# Designing a nanobody against an HMA domain

The target was a protein containing an HMA (heavy-metal-associated) domain, a small fold of helices lying against a β-sheet.

Target sequence: MSTQKFKTNIKCGGCISTVTPVLDKTPGIYKWEVDTNNPDKILTIEGDATSEAVIKAVQGAGFTATELKD

Starting nanobody sequence: QVQLVESGGGLVQAGGSLRLSCAASGRTDNIYKMGWFRQAPGKERESVAAINWYDGTTHYADSVKGRFTISRDNSKNTVYLQMNSLKPEDTAVYYCAALERIFGDSYRTKEYWGQGTQVTVSS

Here is the predicted structure of the unmutated complex.
């Protein structure tokens, strides 16, 4: 199981409500968190989903995600 | 606080079956996912299976797909792991885990772990 981080535009509680059902149902995402207080709105993912699958899921919910490999 | 209690472990011959149970108690209102992990001696703990609490969606590690089934009791905060066609490499301590969603300005998750139950598969 690995940890991945993404810069996103998920900036508020309403945005969280929109993205939650999508992320909760994405295969391979075990655990996720969004730090909306961070300027980059960091999404942290734990699981075995690929970065491409995570980005696709976030895009499907109407938001953007860029992988932070560092 | 959430407490998790595993049961159902034991010794079984290869090709056999076991059913693990995990009962959650305490403040379970915000639990949204439960799952099973295992750790064999000298290895890192690995995910085995998980189930989303409210919609029943499941995920399995490739090594157990087709042999293990995670399920839940609709009337109780209990999940099960049905383990079929067991192999010696399935020998490990199996841990139940639960995820609590923490609401606030930032979206956070808290993990809870059980004590573990030993599963030993003999050849």
């Amino acid at each position: 199981m690995s940890t991945q981080k993404f810069k996103t535009n998920i900036k508020c509680g309403g945005c969280i409500s929109t993205v939650t059902p999508v992320l909760d149902k994405t295969p391979g995402i075990y655990k996720w968190e969004v730090d909306t207080n961070n300027p980059d709105k960091i999404l942290t993912i734990e699981g075995d989903a690929t970065s491409e699958a995570v980005i696709k899921a976030v895009q499907g919910a109407g938001f953007t995600a860029t992988e932070l490999k560092d | 606080q959430v407490q998790l209690v595993e049961s159902g472990g034991g010794l079984v011959q290869a090709g056999g079956s076991l059913r693990l149970s995990c009962a959650a108690s305490g403040r379970t209102d915000n639990i949204y996912k439960m799952g099973w992990f295992r750790q064999a001696p000298g290895k890192e703990r690995e995910s085995v299976a998980a189930i989303n609490w409210y919609d029943g969606t499941t995920h399995y590690a490739d090594s157990v797909k087709g042999r293990f089934t995670i399920s839940r009791d609709n009337s109780k905060n209990t999940v099960y792991l049905q383990m079929n066609s067991l192999k010696p490499e399935d020998t490990a301590v199996y841990y139940c885990a639960a995820l609590e969603r923490i609401f606030g300005d930032s979206y956070r998750t808290k993990e809870y772990w059980g004590q573990g139950t030993q599963v030993t598969v003999s050849s």

The site included the target's helical D24 and K25, the strand from Y30 to D35, and neighbouring loops. Nanobody numbering is sequential, not an antibody scheme. Every structure and binding effect here was computed, not measured.

Each design was compared with the reference, the best design up to that point, beginning with the starting nanobody, whose placement on the target was uncertain. All substitutions were in the binder.

## 1. K33Y and Y107F

With K33Y in CDR1 and Y107F in CDR3, predicted affinity fell. One removed a positive charge and the other a hydroxyl, but neither design docked reliably, so contacts could not explain the result.

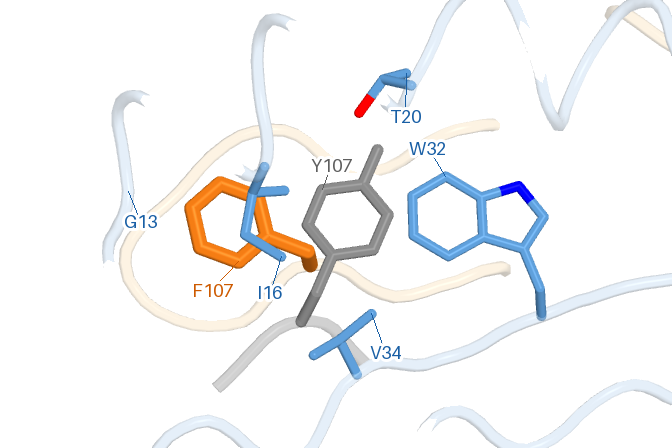
Y107F near target I16, W32 and V34, with the old side chain gray, the new one orange and target residues blue. These views use one predicted model apiece and draw its polar contacts as dashes; only those that persist from model to model count as bonds in the text.

## 2. D55S and R101L

D55S in CDR2 and R101L in CDR3 decreased predicted affinity. Both removed charges, and the binder's position remained too uncertain to assign a cause.

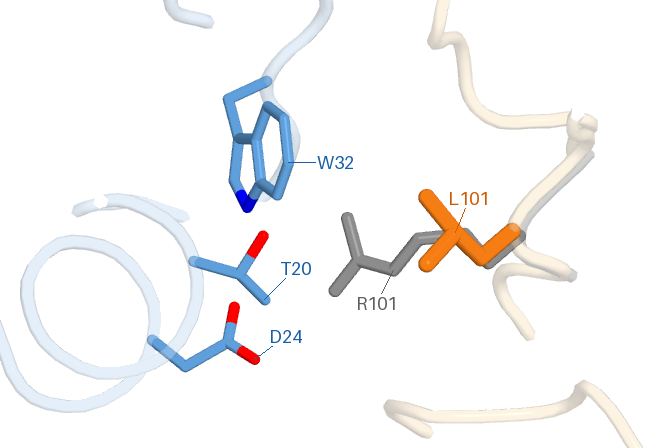
R101L near target T20, D24 and W32.

## 3. L99I

The CDR3 substitution L99I was predicted to bind worse. It moved the side chain's branch closer to the backbone, with no dependable complex to show why that mattered.

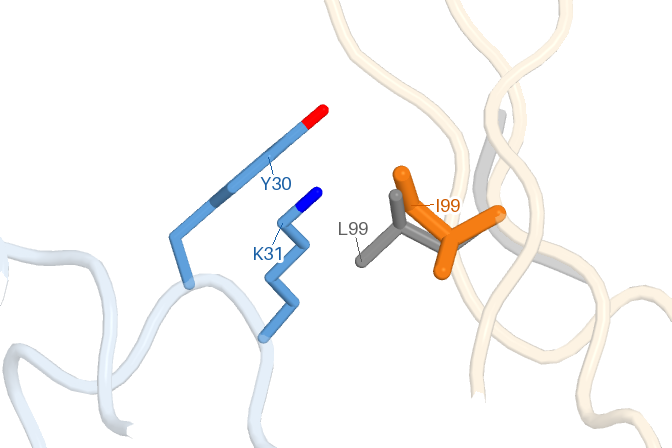
L99I near target Y30 and K31.

## 4. T57F and T109V

Predicted affinity rose with T57F in CDR2 and T109V in CDR3, and this design became the reference. A well-defined complex emerged: F57 rested against target P27, while V109 lay against target K31 and E33, its backbone hydrogen-bonded to E33. Replacing hydroxyl-bearing side chains with nonpolar ones plausibly improved packing, though their contributions could not be separated.

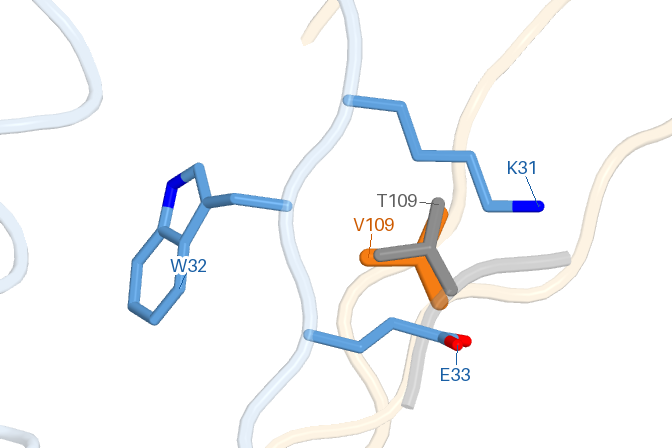
T109V near target K31, W32 and E33.

## 5. V109Y and E111W

V109Y and E111W, both in CDR3, made predicted affinity fall sharply. Binder E111 had formed a salt bridge with target K31, despite lying near the like-charged target E46. Tryptophan could not keep that bridge, and two bulky rings may have crowded the strand. The docking became uncertain.

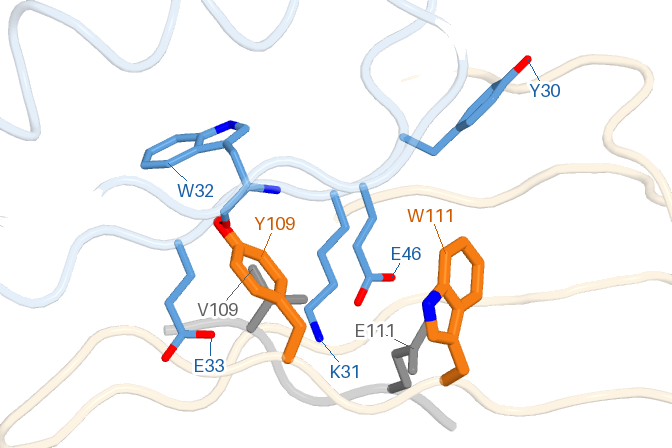
V109Y and E111W near target Y30 to E33 and E46.

## 6. G104W and E111I

Pairing G104W with E111I in CDR3 lowered predicted affinity. Binder G104 had made no lasting contact, whereas E111 had paired with target K31. The complex again became ill-defined, perhaps through loss of that charge or of glycine's flexibility.

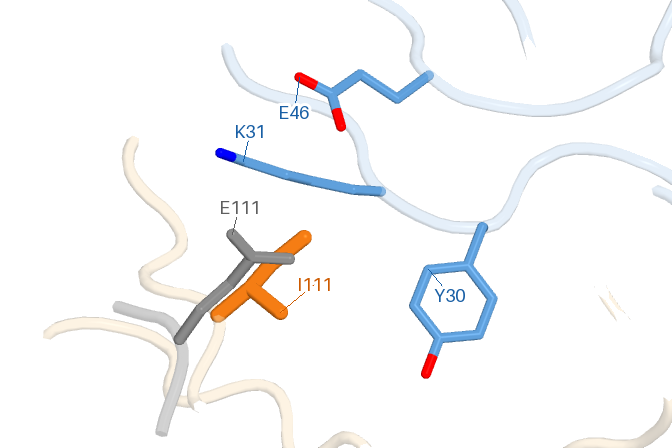
E111I near target Y30, K31 and E46.

## 7. K33R and D105E

Predicted affinity increased with K33R in CDR1 and D105E in CDR3, and both were kept. Binder K33 had hydrogen-bonded to the backbone of target I29 and Y30. Arginine, longer and with more donors, also reached the backbone of target D24, though it lost lysine's packing against Y30. Position 105 kept its backbone bond to target T36.

Elsewhere, binder E111 gained a hydrogen bond to target Y30, while binder A50 and F57 left target Y30 and P27, respectively. Neither substitution could be credited alone.

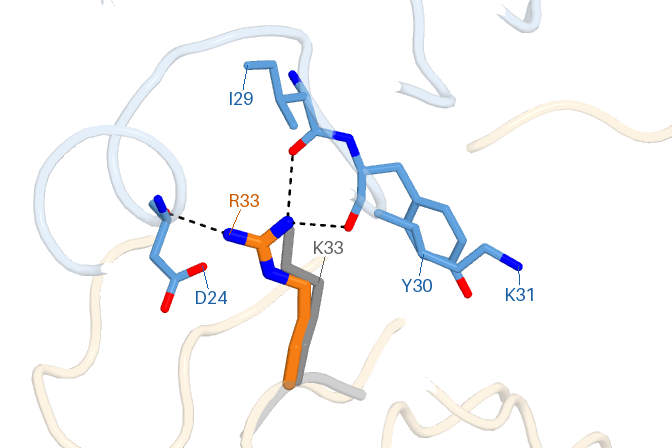
K33R near target D24, I29, Y30 and K31.

## 8. R108S

With R108S in CDR3, the nanobody was predicted to bind worse. Arginine had formed a salt bridge with target D35; serine merely rested against target E33. This acidic stretch probably favored a long, positive side chain.

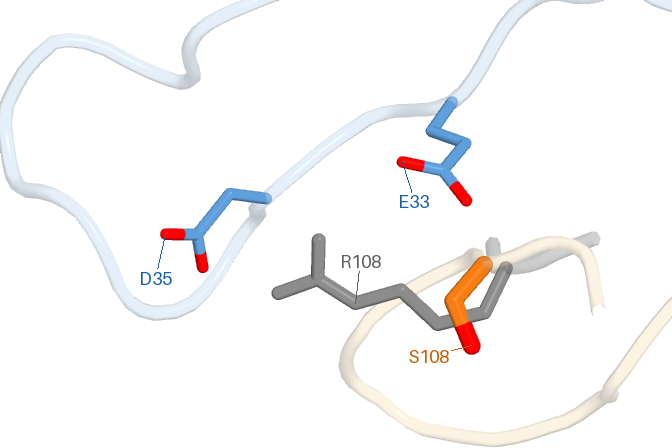
R108S near target E33 and D35.

## 9. N52L

N52L in CDR2 raised predicted affinity greatly and gave the new reference. Asparagine had hydrogen-bonded to the backbone of target D24, whereas leucine nestled against target D24 and K25. Even charged residues offer nonpolar carbon atoms, which leucine presumably covered.

Neighbours adjusted too. Binder Y54 gained a hydrogen bond to target D24 and binder H59 to its backbone, while binder R33 gave up that backbone and settled against target Y30.

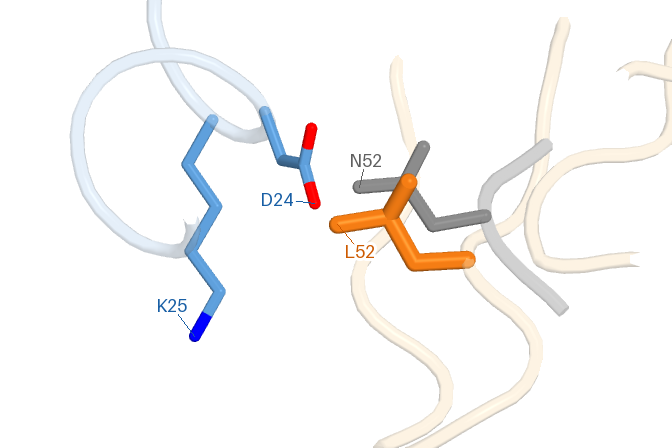
N52L near target D24 and K25.

## 10. D55S and V109L

Predicted affinity dropped steeply with D55S and V109L, and the binder no longer docked reliably. Serine could not reproduce the salt bridge between binder D55 and target K25, and leucine may have fitted poorly where valine met target K31 and E33. Either could have been responsible.

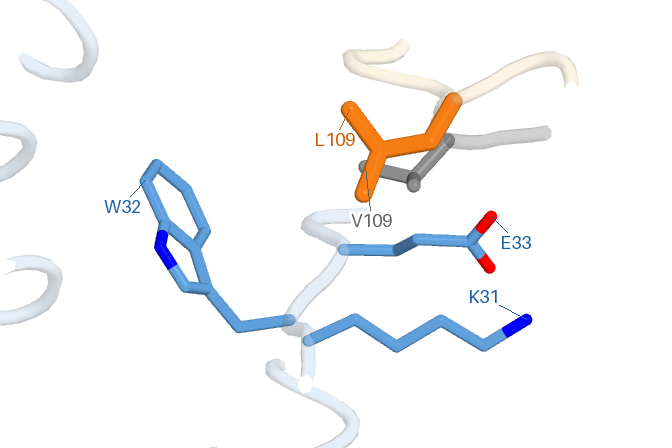
V109L near target K31, W32 and E33.

## 11. L99G

L99G caused a large decrease in predicted affinity. Leucine had lain against target Y30 and K31, while glycine made no persistent contact, probably leaving a gap. Binder Y32 also lost its packing against target D24, and binder R108 replaced V109 in packing against target E33.

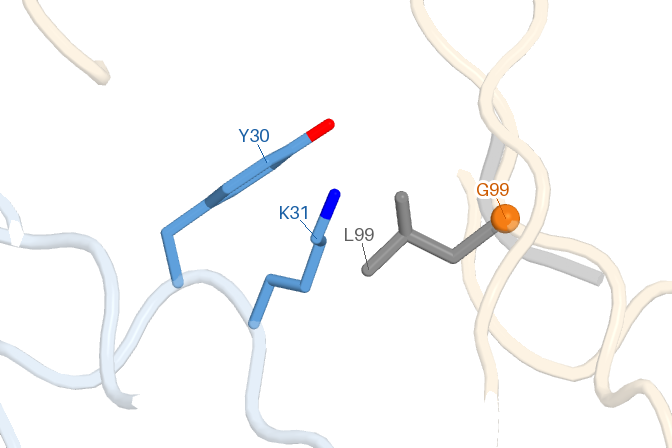
L99G near target Y30 and K31.

## 12. F57W and L99P

The design carrying F57W and L99P was predicted to bind much worse. Binder F57 had by now been resting against target K25, and L99 against target Y30 and K31. With a larger ring at one position and a backbone-constraining proline at the other, no reliable complex remained to distinguish their effects.

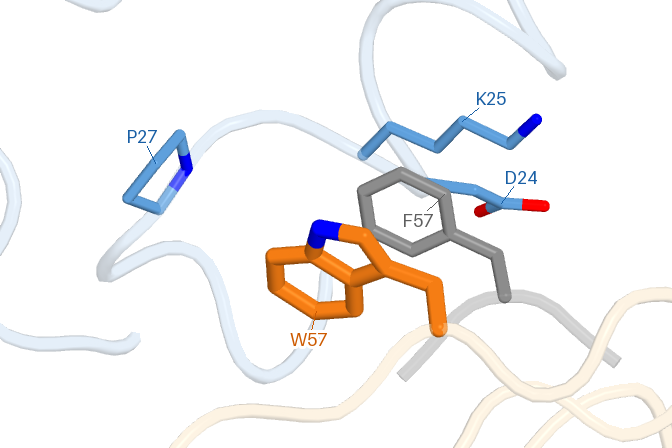
F57W near target D24, K25 and P27.

## 13. F57I

F57I lowered predicted affinity. Isoleucine still touched target K25, but binder Y54 and H59 lost their hydrogen bonds to target D24, and H59 left K25. A new bond from binder S106 to target T36 evidently did not compensate. The flat ring may have helped organize CDR2.

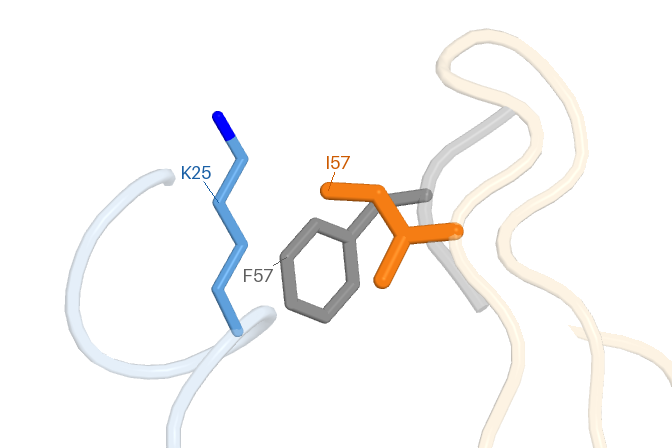
F57I near target K25.

## 14. R101K and V109Y

Predicted affinity fell heavily with R101K and V109Y. Binder R101 had formed a salt bridge with target D24; lysine, although also positive, made no lasting contact. Tyrosine kept valine's contacts with target K31 and E33 and added W32, but lost the backbone hydrogen bond to E33.

Binder Y32 gained a bond to target D24, and binder R108 packed against target E33. The lost bridge and backbone bond plausibly outweighed these gains.

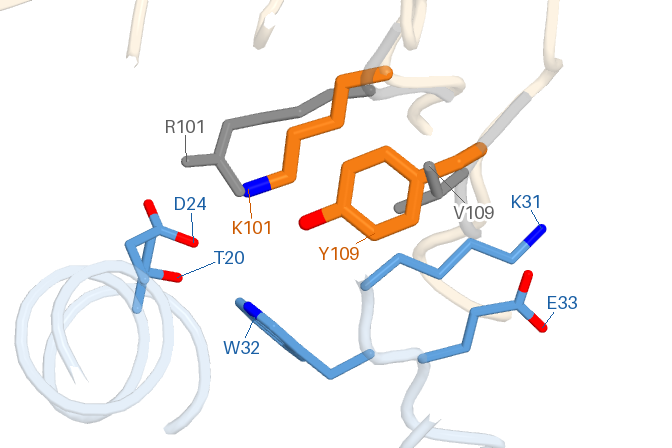
V109Y and R101K near target T20, D24 and K31 to E33.

## 15. R33M

R33M greatly decreased predicted affinity. Arginine had rested against target Y30 and donated hydrogen bonds to the backbone of target I29 and Y30. Methionine offers length but no side-chain donors, which may explain why the binder's placement became uncertain.

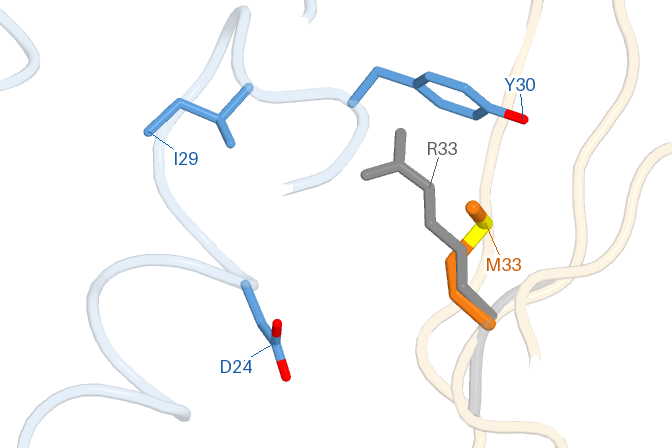
R33M, laid onto the earlier design's pose, near target D24, I29 and Y30.

## 16. Y54D

Predicted affinity rose with Y54D in CDR2, which was carried forward. Tyrosine's hydrogen bond to target D24 disappeared, and aspartate made no stable contact. In CDR3, binder S106 gained a hydrogen bond to target T36 and binder R108 packed against target E33. Both contacts had also appeared in unsuccessful designs, so they did not clearly explain the gain.

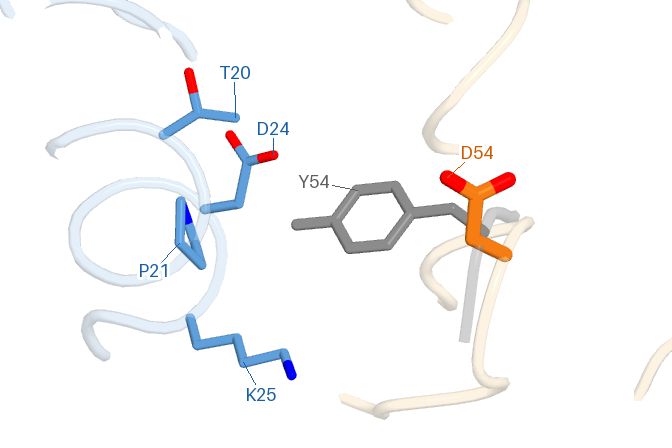
Y54D near target T20, P21, D24 and K25.

## 17. V109I

With V109I, the nanobody was predicted to bind worse. Isoleucine preserved valine's packing against target K31 and E33 and its backbone bond to E33, but binder S106 lost its bond to target T36. The extra carbon may have nudged CDR3, consistent with the losses in every design that enlarged V109.

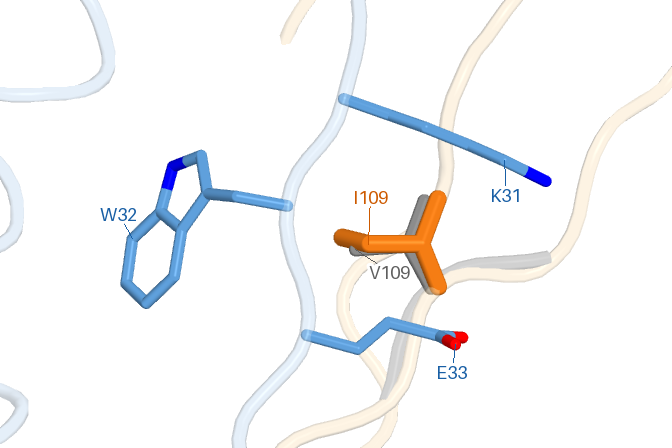
V109I near target K31, W32 and E33.

## What the target wants from a binder

The best design was design 16, carrying K33R, N52L, Y54D, T57F, D105E and T109V. It had a confidently modelled interface and was predicted to bind far better than the start.

Final sequence: QVQLVESGGGLVQAGGSLRLSCAASGRTDNIYRMGWFRQAPGKERESVAAILWDDGFTHYADSVKGRFTISRDNSKNTVYLQMNSLKPEDTAVYYCAALERIFGESYRVKEYWGQGTQVTVSS

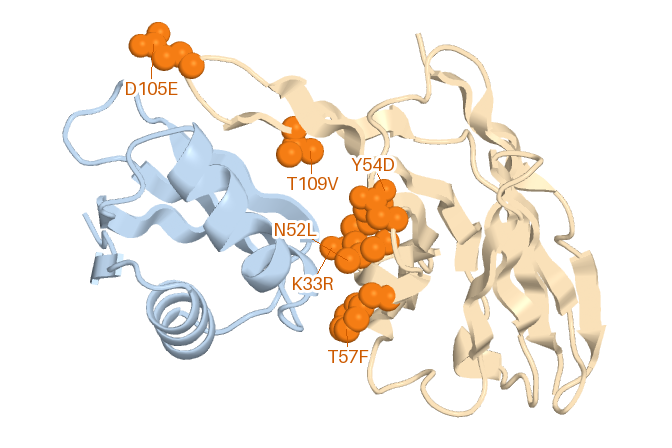
The final complex, with the target pale blue, the binder pale orange and side chains that differ from the start as orange spheres.

Along the target strand, the predictions favored a hydrogen-bond donor at binder position 33, leucine at 99 against target Y30 and K31, and compact valine at 109. Binder Y107 added packing against target I16 and W32 and a backbone bond to target V34, though it was never varied alone.

At the helix, they favored leucine at binder position 52 and phenylalanine at 57, with both against target K25. Position 54 did better as aspartate than as tyrosine.

Complementary charges completed the interface: binder R108 paired with target E33 and D35, binder D55 with target K25, binder R101 with target D24, and binder E111 with target K31. Only R108 was tested alone.

The predictions argued against breaking those pairs, removing the donors at binder position 33, stripping the side chain from 99 or enlarging 109. Even conservative substitutions needed checking, since neighbouring contacts often shifted with them.